# An antibody Fv against a Linum tenue ADP-ribosyl cyclase

One arginine stood out at this site, on a helix beside a stretch crowded with aspartates. It belonged to our target, the ADP-ribosyl cyclase/cyclic ADP-ribose hydrolase of Linum tenue, possibly represented here by a single domain.

The target: MLSIVVLSGGYASSEYCLDELVKIMNCRKENGHRVFPVYYKVSPDDDVADPASSGVYKADLDRHKRRHSYDRVATWIHALRSISHISGWVVTDHT

The starting Fv: VH: EVQLLESGGGLVQPGGSLRLSCAASGFSLSNKPITWVRQAPGKGLEWVSSIRGSRGRTYYADSVKGRFTISRDNSKNTLYLQMNSLRAEDTAVYYCAKLIVYDSDGYYRPLWGRGTLVTVSS VL: DIQMTQSPSSLSASVGDRVTITCRASQSVVDELNWYQQKPGKAPKLLIYAANQRASGVPSRFSGSGSGTDFTLTISSLQPEDFATYYCQQYLSNYLTFGQGTKLEIK

Predicted structure:
């Protein structure tokens, strides 16, 4: 059982994608579900691990904070942070 | 051996400056969160500052913002805390800590230094 | 900032007692909560991470529970080496915060 998650610059714009990520990361925590991230032109250590402070996801998360409860946005930030320390394929402009 | 070693503590007068160093060995500081935490004598733990990511974004507690500057020199694998405009309430043991990190096998393995004492007194 | 409030501030207990320490966050931290043990003159030692995950080498008498805003550290049968100060700490925010600490003393 393996989920491949492509984290693109637009990933955090979709509440649907973020909810799916939460489900995937809960399955990993609870059942040992395998996750393989692809960091597509985003930095795992900067953009994904620190998504609300700066970088490619900040604007989307700021919009979500205005439209959704604190708890829901906190859960999304937690899911992004959790996947960020899983080794995967990092695709850059130079790859 | 993986370790963090703080240095640069000492006695300084109010309004003075001091630079703390934290030398890392056995791992790279270059893109992982690294943190200063302090503890005043007989008091609890207080987060001071963090630096994180390859872009080196910095975060400060309100009590030190504008007075303290965290930085990192990747070529020396060393974290710094520049402390200016020191006050008596800055007196504490200062710890360098790696609080949000997993090892390559996925185990959560935080690391604390031994601390360095800063005393701000007339 | 997310404020962390521990309860009690101190307690006295005997070897063999069950001890419960609580931690309350002012906003949800999901499960991004650590528990530390600190003995005098020493750096803090991690006991529990992610609210309920025991760190490597920590005895099974230590357990953590809770999520969101309310968290508990339990020591099921207190040992002489467990007399220390305990801190909770959230790491959901980049502005990390600690509880004020709970001092556990021998009765």
């Amino acid at each position: 059982m393996l989920s491949i998650v492509v984290l693109s610059g637009g990933y955090a714009s979709s509440e649907y994608c973020l909810d799916e990520l939460v489900k995937i990361m809960n399955c990993r925590k609870e059942n040992g579900h395998r996750v393989f991230p692809v960091y597509y032109k985003v930095s795992p250590d900067d953009d994904v691990a620190d998504p609300a402070s700066s970088g490619v996801y900040k604007a989307d998360l700021d919009r979500h904070k205005r439209r959704h409860s604190y708890d829901r946005v906190a859960t999304w930030i937690h899911a992004l942070r959790s996947i960020s320390h899983i080794s995967g394929w990092v695709v850059t402009d130079h790859t | 051996e993986v370790q963090l070693l703080e240095s640069g503590g000492g006695l300084v007068q109010p309004g003075g400056s001091l630079r703390l160093s934290c030398a890392a060995s056995g791992f790279s500081l270059s893109n992982k969160p690294i943190t200063w935490v302090r503890q005043a004598p007989g008091k609890g733990l207080e987060w001071v500052s963090s630096i994180r990511g390859s872009r080196g974004r910095t975060y400060y507690a309100d009590s030190v913002k504008g007075r303290f500057t965290i930085s990192r020199d990747n070529s020396k694998n060393t974290l710094y805390l520049q402390m200016n405009s020191l006050r008596a309430e800055d007196t504490a043991v200062y710890y360098c800590a790696k609080l949000i990190v997993y090892d390559s096998d996925g185990y959560y393995r935080p690391l604390w230094g031994r601390g360095t004492l800063v005393t701000v007194s007339s | 900032d997310i404020q962390m409030t521990q309860s009690p501030s101190s307690l006295s207990a005997s070897v063999g007692d069950r001890v419960t320490i609580t931690c309350r966050a002012s906003q949800s931290v999901v499960d991004e909560l650590n528990w530390y043990q600190q003995k005098p003159g020493k750096a803090p030692k991690l006991l529990i991470y992610a609210a309920n995950q025991r760190a490597s080498g920590v005895p099974s008498r230590f357990s953590g529970s809770g999520s969101g805003t309310d968290f508990t550290l339990t020591i099921s049968s207190l040992q002489p080496e467990d007399f220390a100060t305990y801190y909770c700490q959230q790491y959901l925010s980049n502005y990390l915060t600690f509880g004020q600490g709970t001092k556990l003393e021998i009765k």

Every structure and binding change here was predicted by computation, and none was confirmed by measurement. H: and L: mark the antibody's heavy and light chains, each numbered sequentially, and target residues carry no prefix.

That arginine was R81, and at the start CDR-L3 hydrogen-bonded to it. CDR-L1 lay against Y70, A74 and H78, CDR-H1 and CDR-H2 faced the acidic stretch from D45 to D50, and CDR-H3 touched H85. Each mutant was compared with its parent, the best design up to that point.

## H:Y107G

Due to H:Y107G, the predicted interaction was reinforced, and this mutant became the parent. Neither tyrosine nor glycine at this CDR-H3 position kept a steady hold on the target, and L:N94 lost its hydrogen bond to R81. The contacts did not explain the gain, though glycine may have let the loop relax.

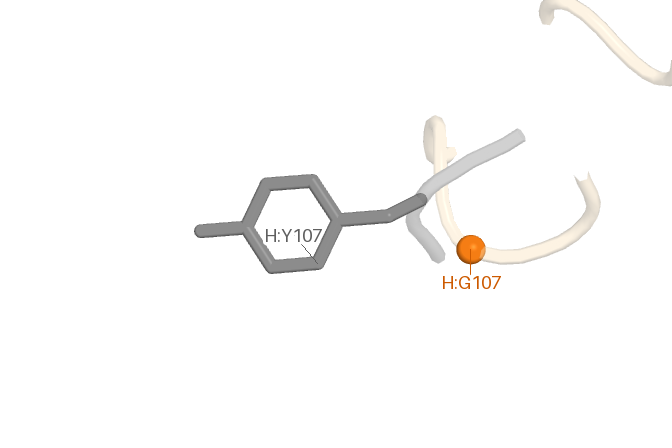
H:Y107G, with the old side chain gray and the new orange; target residues, blue in close-ups, were too distant to draw. In every panel, a dashed line is a polar contact in that particular model; some don't hold up in repeat predictions, and the text doesn't count them.

## H:R57T+H:S104N+L:L92F

From what the model said, H:R57T+H:S104N+L:L92F likely enhanced binding, so all three were carried forward. In CDR-L3, L:L92 had rested on H78, whereas the phenylalanine lay against A74 and I77, keeping the backbone hydrogen bond to R81. H:T57 stayed peripheral, and H:N104 gave up the serine's contact with I86. A ring on a nonpolar helix patch was a plausible cause, though never tested alone.

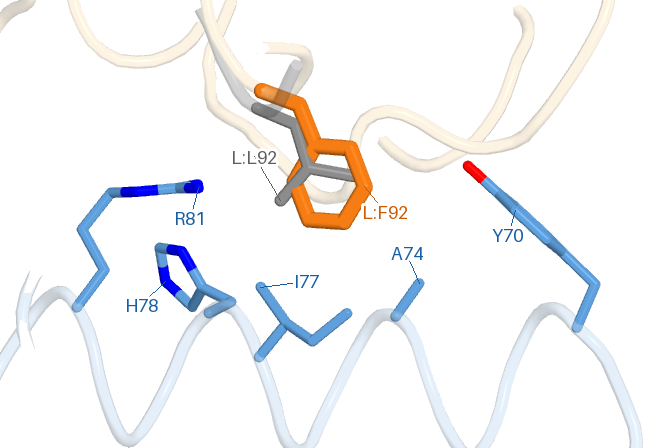
L:L92F with target residues Y70, A74, I77, H78 and R81.

## H:G56D+H:Y108W+L:F92Y

Computationally, the binder carrying H:G56D+H:Y108W+L:F92Y bound very unfavorably compared with the parent. The pose shifted, and L:Y92 left A74 and I77, although H:W108 gained contact with H85. Perhaps the added hydroxyl suited that nonpolar patch poorly, or H:D56 was repelled by D46, which the glycine had grazed.

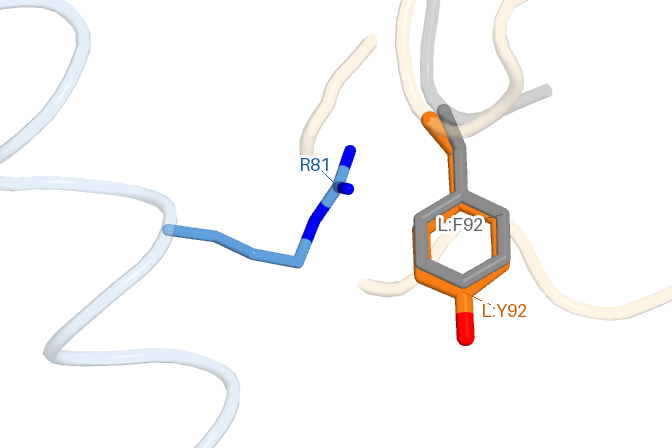
L:F92Y near R81, with the parent laid onto the new pose.

## H:D103E+H:D105Q+H:Y108H

With H:D103E+H:D105Q+H:Y108H, the modelled interaction was undisturbed, and the parent stayed. The longer H:E103 preserved the aspartate's salt bridge to R28, while H:Q105 and H:H108 had no lasting target contact. Conserving the one charge pair among these CDR-H3 positions may explain why little changed.

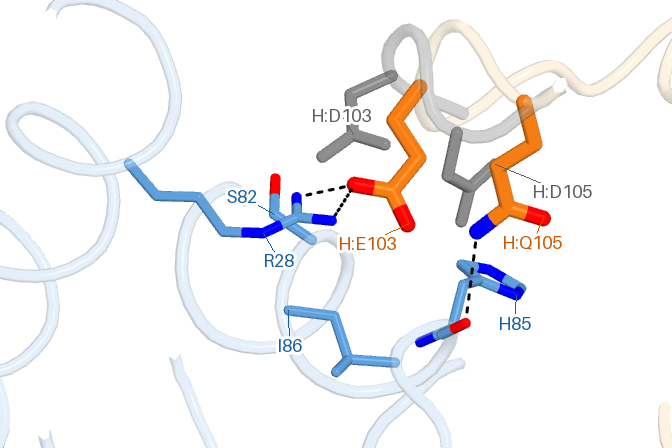
H:D103E+H:D105Q with R28, S82, H85 and I86.

## H:S54D+H:Y102R+L:Y91F

According to the model, H:S54D+H:Y102R+L:Y91F likely diminished binding. H:S54 had hydrogen-bonded to D45; the aspartate lost that bonding and put a negative charge beside both D45 and D46. Repulsion seemed the likeliest cause, since H:R102 still lay on H85 and added a hydrogen bond to S82, while L:F91 only brushed R81, as the tyrosine had.

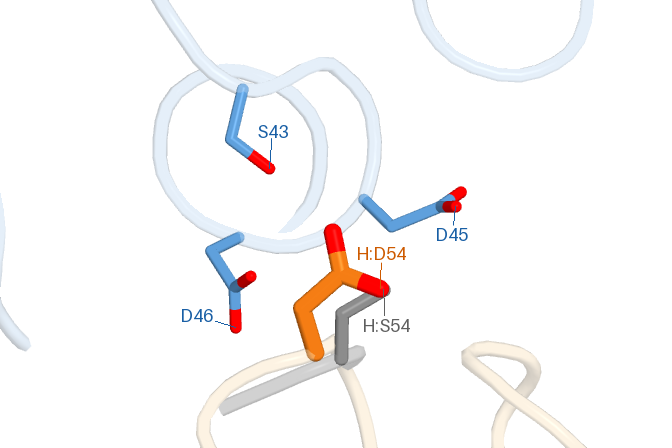
H:S54D with S43, D45 and D46.

## H:D105Y

In the calculation, the binder carrying H:D105Y bound comparably to the parent and was not kept. The aspartate had grazed H85, whereas the tyrosine lay against R28 and K29 and hydrogen-bonded to the K29 backbone. Meanwhile H:R52 lost contacts with A49 and D50, so gains and losses may have cancelled.

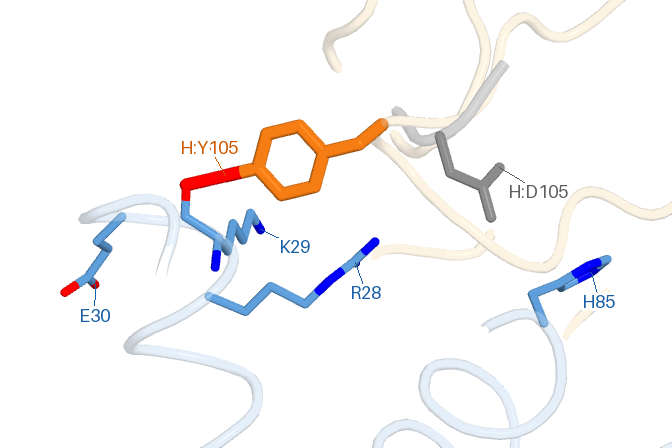
H:D105Y with R28, K29, E30 and H85.

## H:R52K+H:Y102L+L:F92D

Due to H:R52K+H:Y102L+L:F92D, the predicted interaction was severely undermined. In a shifted pose, L:D92 lost A74, I77 and R81, H:K52 moved from A49 and D50 to D45, and the salt bridge from H:R55 to D47 broke. New backbone hydrogen bonds from H:L102 to H85 and S87 did not compensate. A carboxylate was probably a poor replacement for a ring on nonpolar surface.

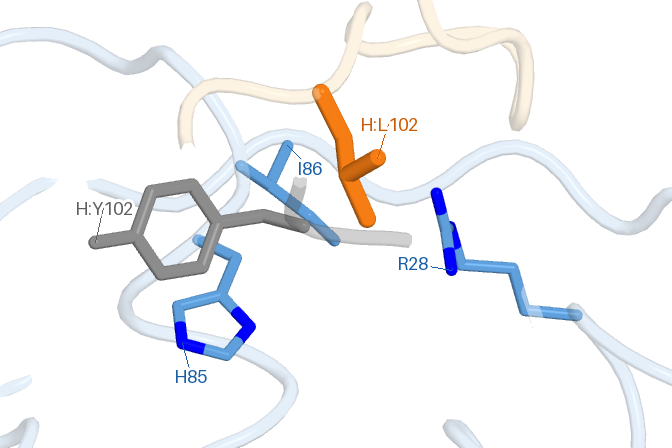
H:Y102L with R28, H85 and I86, the parent laid onto the new pose.

## H:Y102N+L:D31E+L:Y91E

From what the model said, H:Y102N+L:D31E+L:Y91E likely had no effect on binding, so the parent remained. In CDR-L1, L:E31 kept the salt bridge to K29, and its longer side chain leaned on K29 and H78. H:N102 gave up most of the tyrosine's contact with H85, and L:E91 hardly reached R81. Apparently the ring on H85 was dispensable.

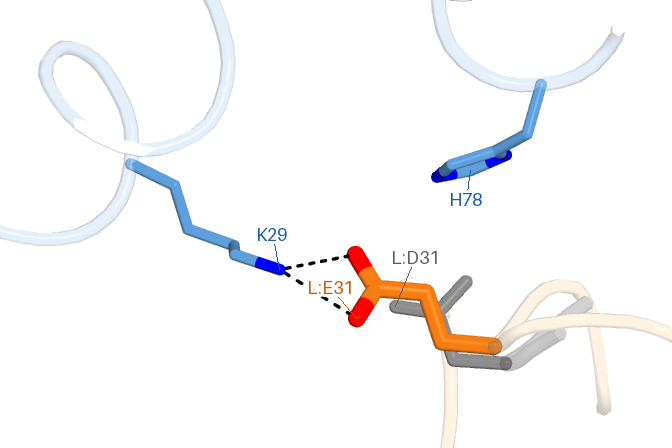
L:D31E with K29 and H78.

## H:R52I+H:Y108P+L:N94S

Computationally, the H:R52I+H:Y108P+L:N94S mutant bound comparably to the parent and was set aside. H:I52 still touched D50, giving up the arginine's salt bridge but also its like-charge approach to R81, possibly an even trade. L:S94 kept a hydrogen bond to D50 and gained one to S53 as H:Y59 lost its own. H:P108 had no steady partner.

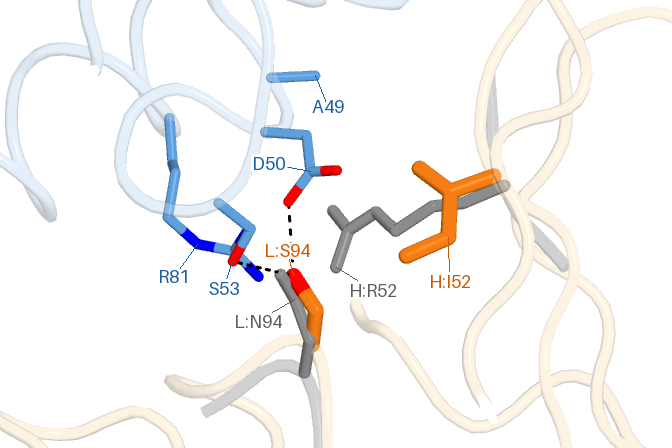
H:R52I+L:N94S with A49, D50, S53 and R81.

## H:R55N+H:Y59G+L:F92G

Owing to H:R55N+H:Y59G+L:F92G, the computed interaction was greatly weakened. The smaller residues lost the salt bridge from H:R55 to D47, the hydrogen bonds from H:Y59 to D50 and S53, and the packing of L:F92 against A74 and I77. The antibody shifted, and with so much removed together, no single substitution could take the blame.

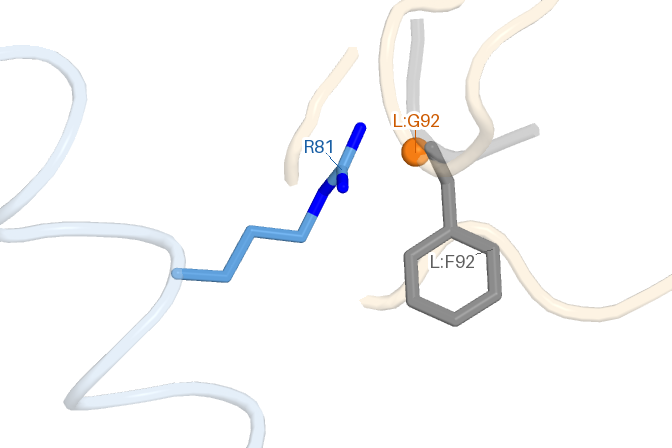
L:F92G near R81, with the parent laid onto the new pose.

## H:D105E+L:Q27Y+L:V30P

By the model's account, H:D105E+L:Q27Y+L:V30P likely diminished binding sharply. L:Q27 had touched and hydrogen-bonded to Y70, but the tyrosine did neither, and L:P30 kept H78 while losing A74. H:E105 found a hydrogen bond to S87 in the altered pose. A bulky ring and a rigid proline may together have unseated CDR-L1 from the helix.

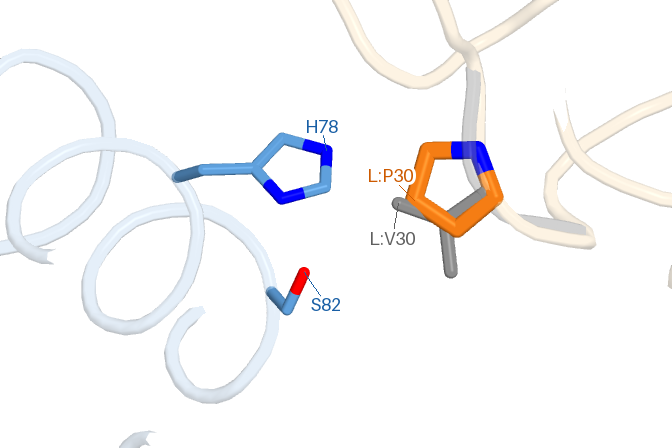
L:V30P with H78 and S82, the parent laid onto the new pose.

## H:D105T

As modelled, the binder carrying H:D105T bound about as well as the parent, which stayed. Threonine dropped a glancing contact with H85, and H:R52 again lost contacts with A49 and D50. The negative charge at this CDR-H3 position seemed to contribute little.

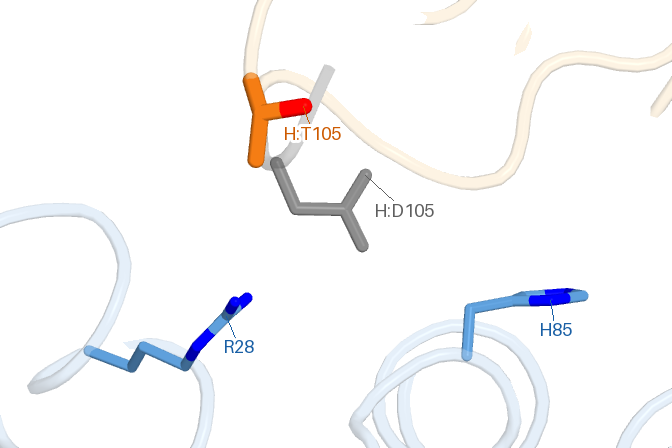
H:D105T with R28 and H85.

## H:S54Y

With H:S54Y, the predicted interaction was undisturbed, and the substitution was not kept. Tyrosine exchanged the serine's hydrogen bonding to D45 for packing against it, retaining the backbone bond to D46. There was evidently room for bulk, suggesting that any trouble with the earlier aspartate lay in its charge.

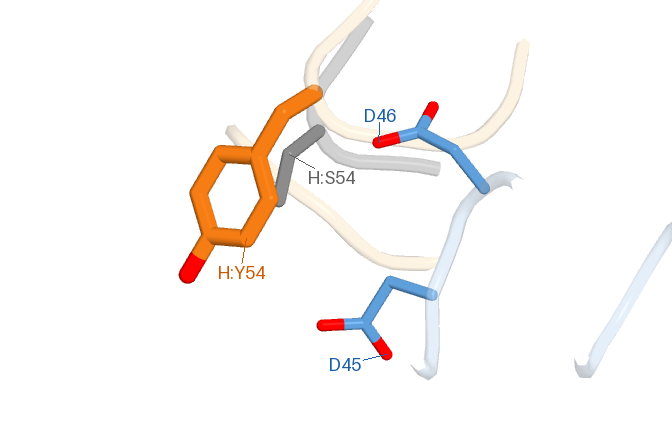
H:S54Y with D45 and D46.

## H:Y59K

From what the model said, H:Y59K likely diminished binding. This CDR-H2 tyrosine had hydrogen-bonded to D50 and S53, whereas lysine merely skimmed S53. A positive charge might look attractive near D50, but no salt bridge formed. The rigid ring probably positioned its hydroxyl in a way that a flexible chain could not imitate.

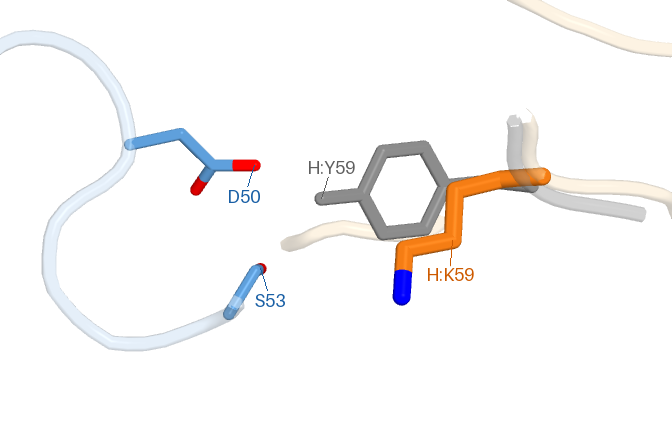
H:Y59K with D50 and S53.

## H:V101P+H:Y102D+L:N94S

Computationally, the binder carrying H:V101P+H:Y102D+L:N94S bound favorably compared with the parent and replaced it. L:S94 again added S53 to its bond with D50, and L:E32 gained packing against R81. H:P101 and H:D102 only grazed H85, where the tyrosine had rested. Because L:N94S had also appeared in a neutral mutant, the CDR-H3 pair may have contributed through loop shape or charge, but the contacts left this unsettled.

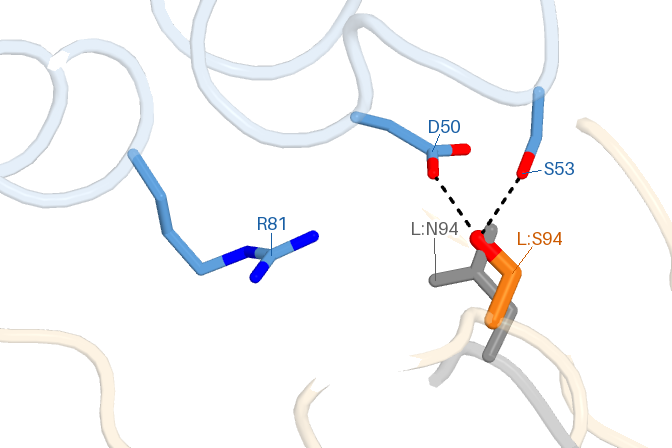
L:N94S with D50, S53 and R81.

## H:R55L+H:T57P+H:Y59W

Due to H:R55L+H:T57P+H:Y59W, the modelled interaction was badly undermined. H:L55 kept its contacts with D46 but lost the salt bridge to D47, and H:W59 stayed on S53 but lost the hydrogen bond to D50. H:P57 remained marginal. Packing alone seemed insufficient on this acidic surface, although proline may also have strained CDR-H2.

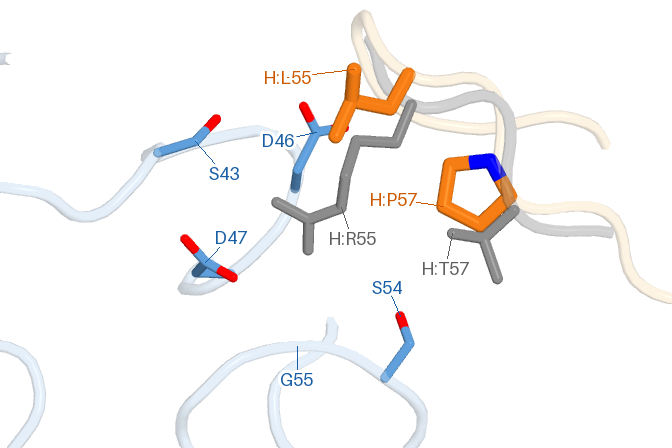
H:R55L+H:T57P with S43, D46, D47, S54 and G55.

## L:S28N+L:E32Q+L:F92Y

According to the model, L:S28N+L:E32Q+L:F92Y likely diminished binding greatly. L:Q32 replaced the glutamate's salt bridge to R81 with a hydrogen bond and lost its hydrogen bond to H78. L:N28 held Y70 and added contacts with D71, and this time L:Y92 stayed on A74 and I77. The cost could have come from neutralizing the partner of R81, from bringing a hydroxyl to the nonpolar patch, or from both.

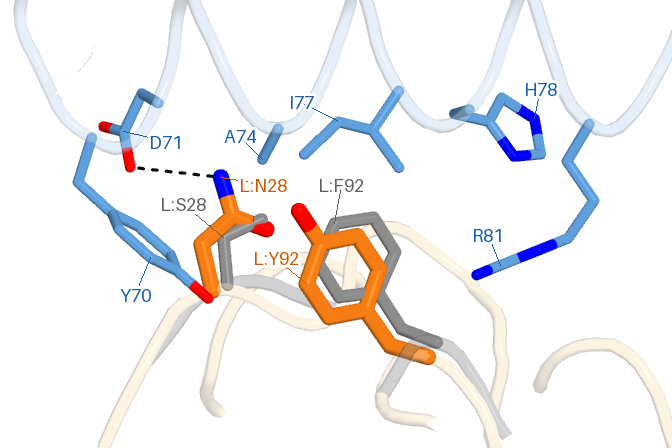
L:S28N+L:F92Y with Y70, D71, A74, I77, H78 and R81.

## H:R57T+H:V101P+H:Y102D+H:S104N+H:Y107G+L:L92F+L:N94S

The best design overall carried these seven substitutions. It was predicted to bind far better than the start, with a confidently modelled interface.

Its sequence: VH: EVQLLESGGGLVQPGGSLRLSCAASGFSLSNKPITWVRQAPGKGLEWVSSIRGSRGTTYYADSVKGRFTISRDNSKNTLYLQMNSLRAEDTAVYYCAKLIPDDNDGGYRPLWGRGTLVTVSS VL: DIQMTQSPSSLSASVGDRVTITCRASQSVVDELNWYQQKPGKAPKLLIYAANQRASGVPSRFSGSGSGTDFTLTISSLQPEDFATYYCQQYFSSYLTFGQGTKLEIK

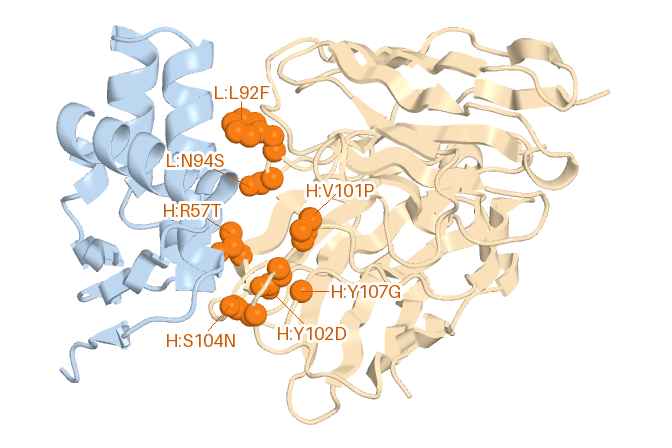
The final complex, with the target pale blue, the binder pale orange and side chains that differ from the start as orange spheres.

So what did this target want? Along the helix, the predictions favored a nonpolar ring, L:F92, against A74 and I77, and an acid, L:E32, paired with R81. Every mutant that replaced L:F92 fared far worse, though always alongside other substitutions. Nearby, they favored keeping L:Q27 on Y70 and the small, nonpolar L:V30 on A74 and H78, and accepted either acid at L:31 opposite K29.

Across the acidic stretch, they favored a positive charge, H:R55, at D47, and hydrogen-bond donors, H:Y59 and L:S94, at D50. CDR-H3 was more forgiving, especially at H:105, and glycine was preferred to tyrosine at H:107. The predictions argued against adding acids beside D45 and D46, stripping the polar contacts from CDR-H2, or expecting extra contacts at the rim to make up for losses around R81.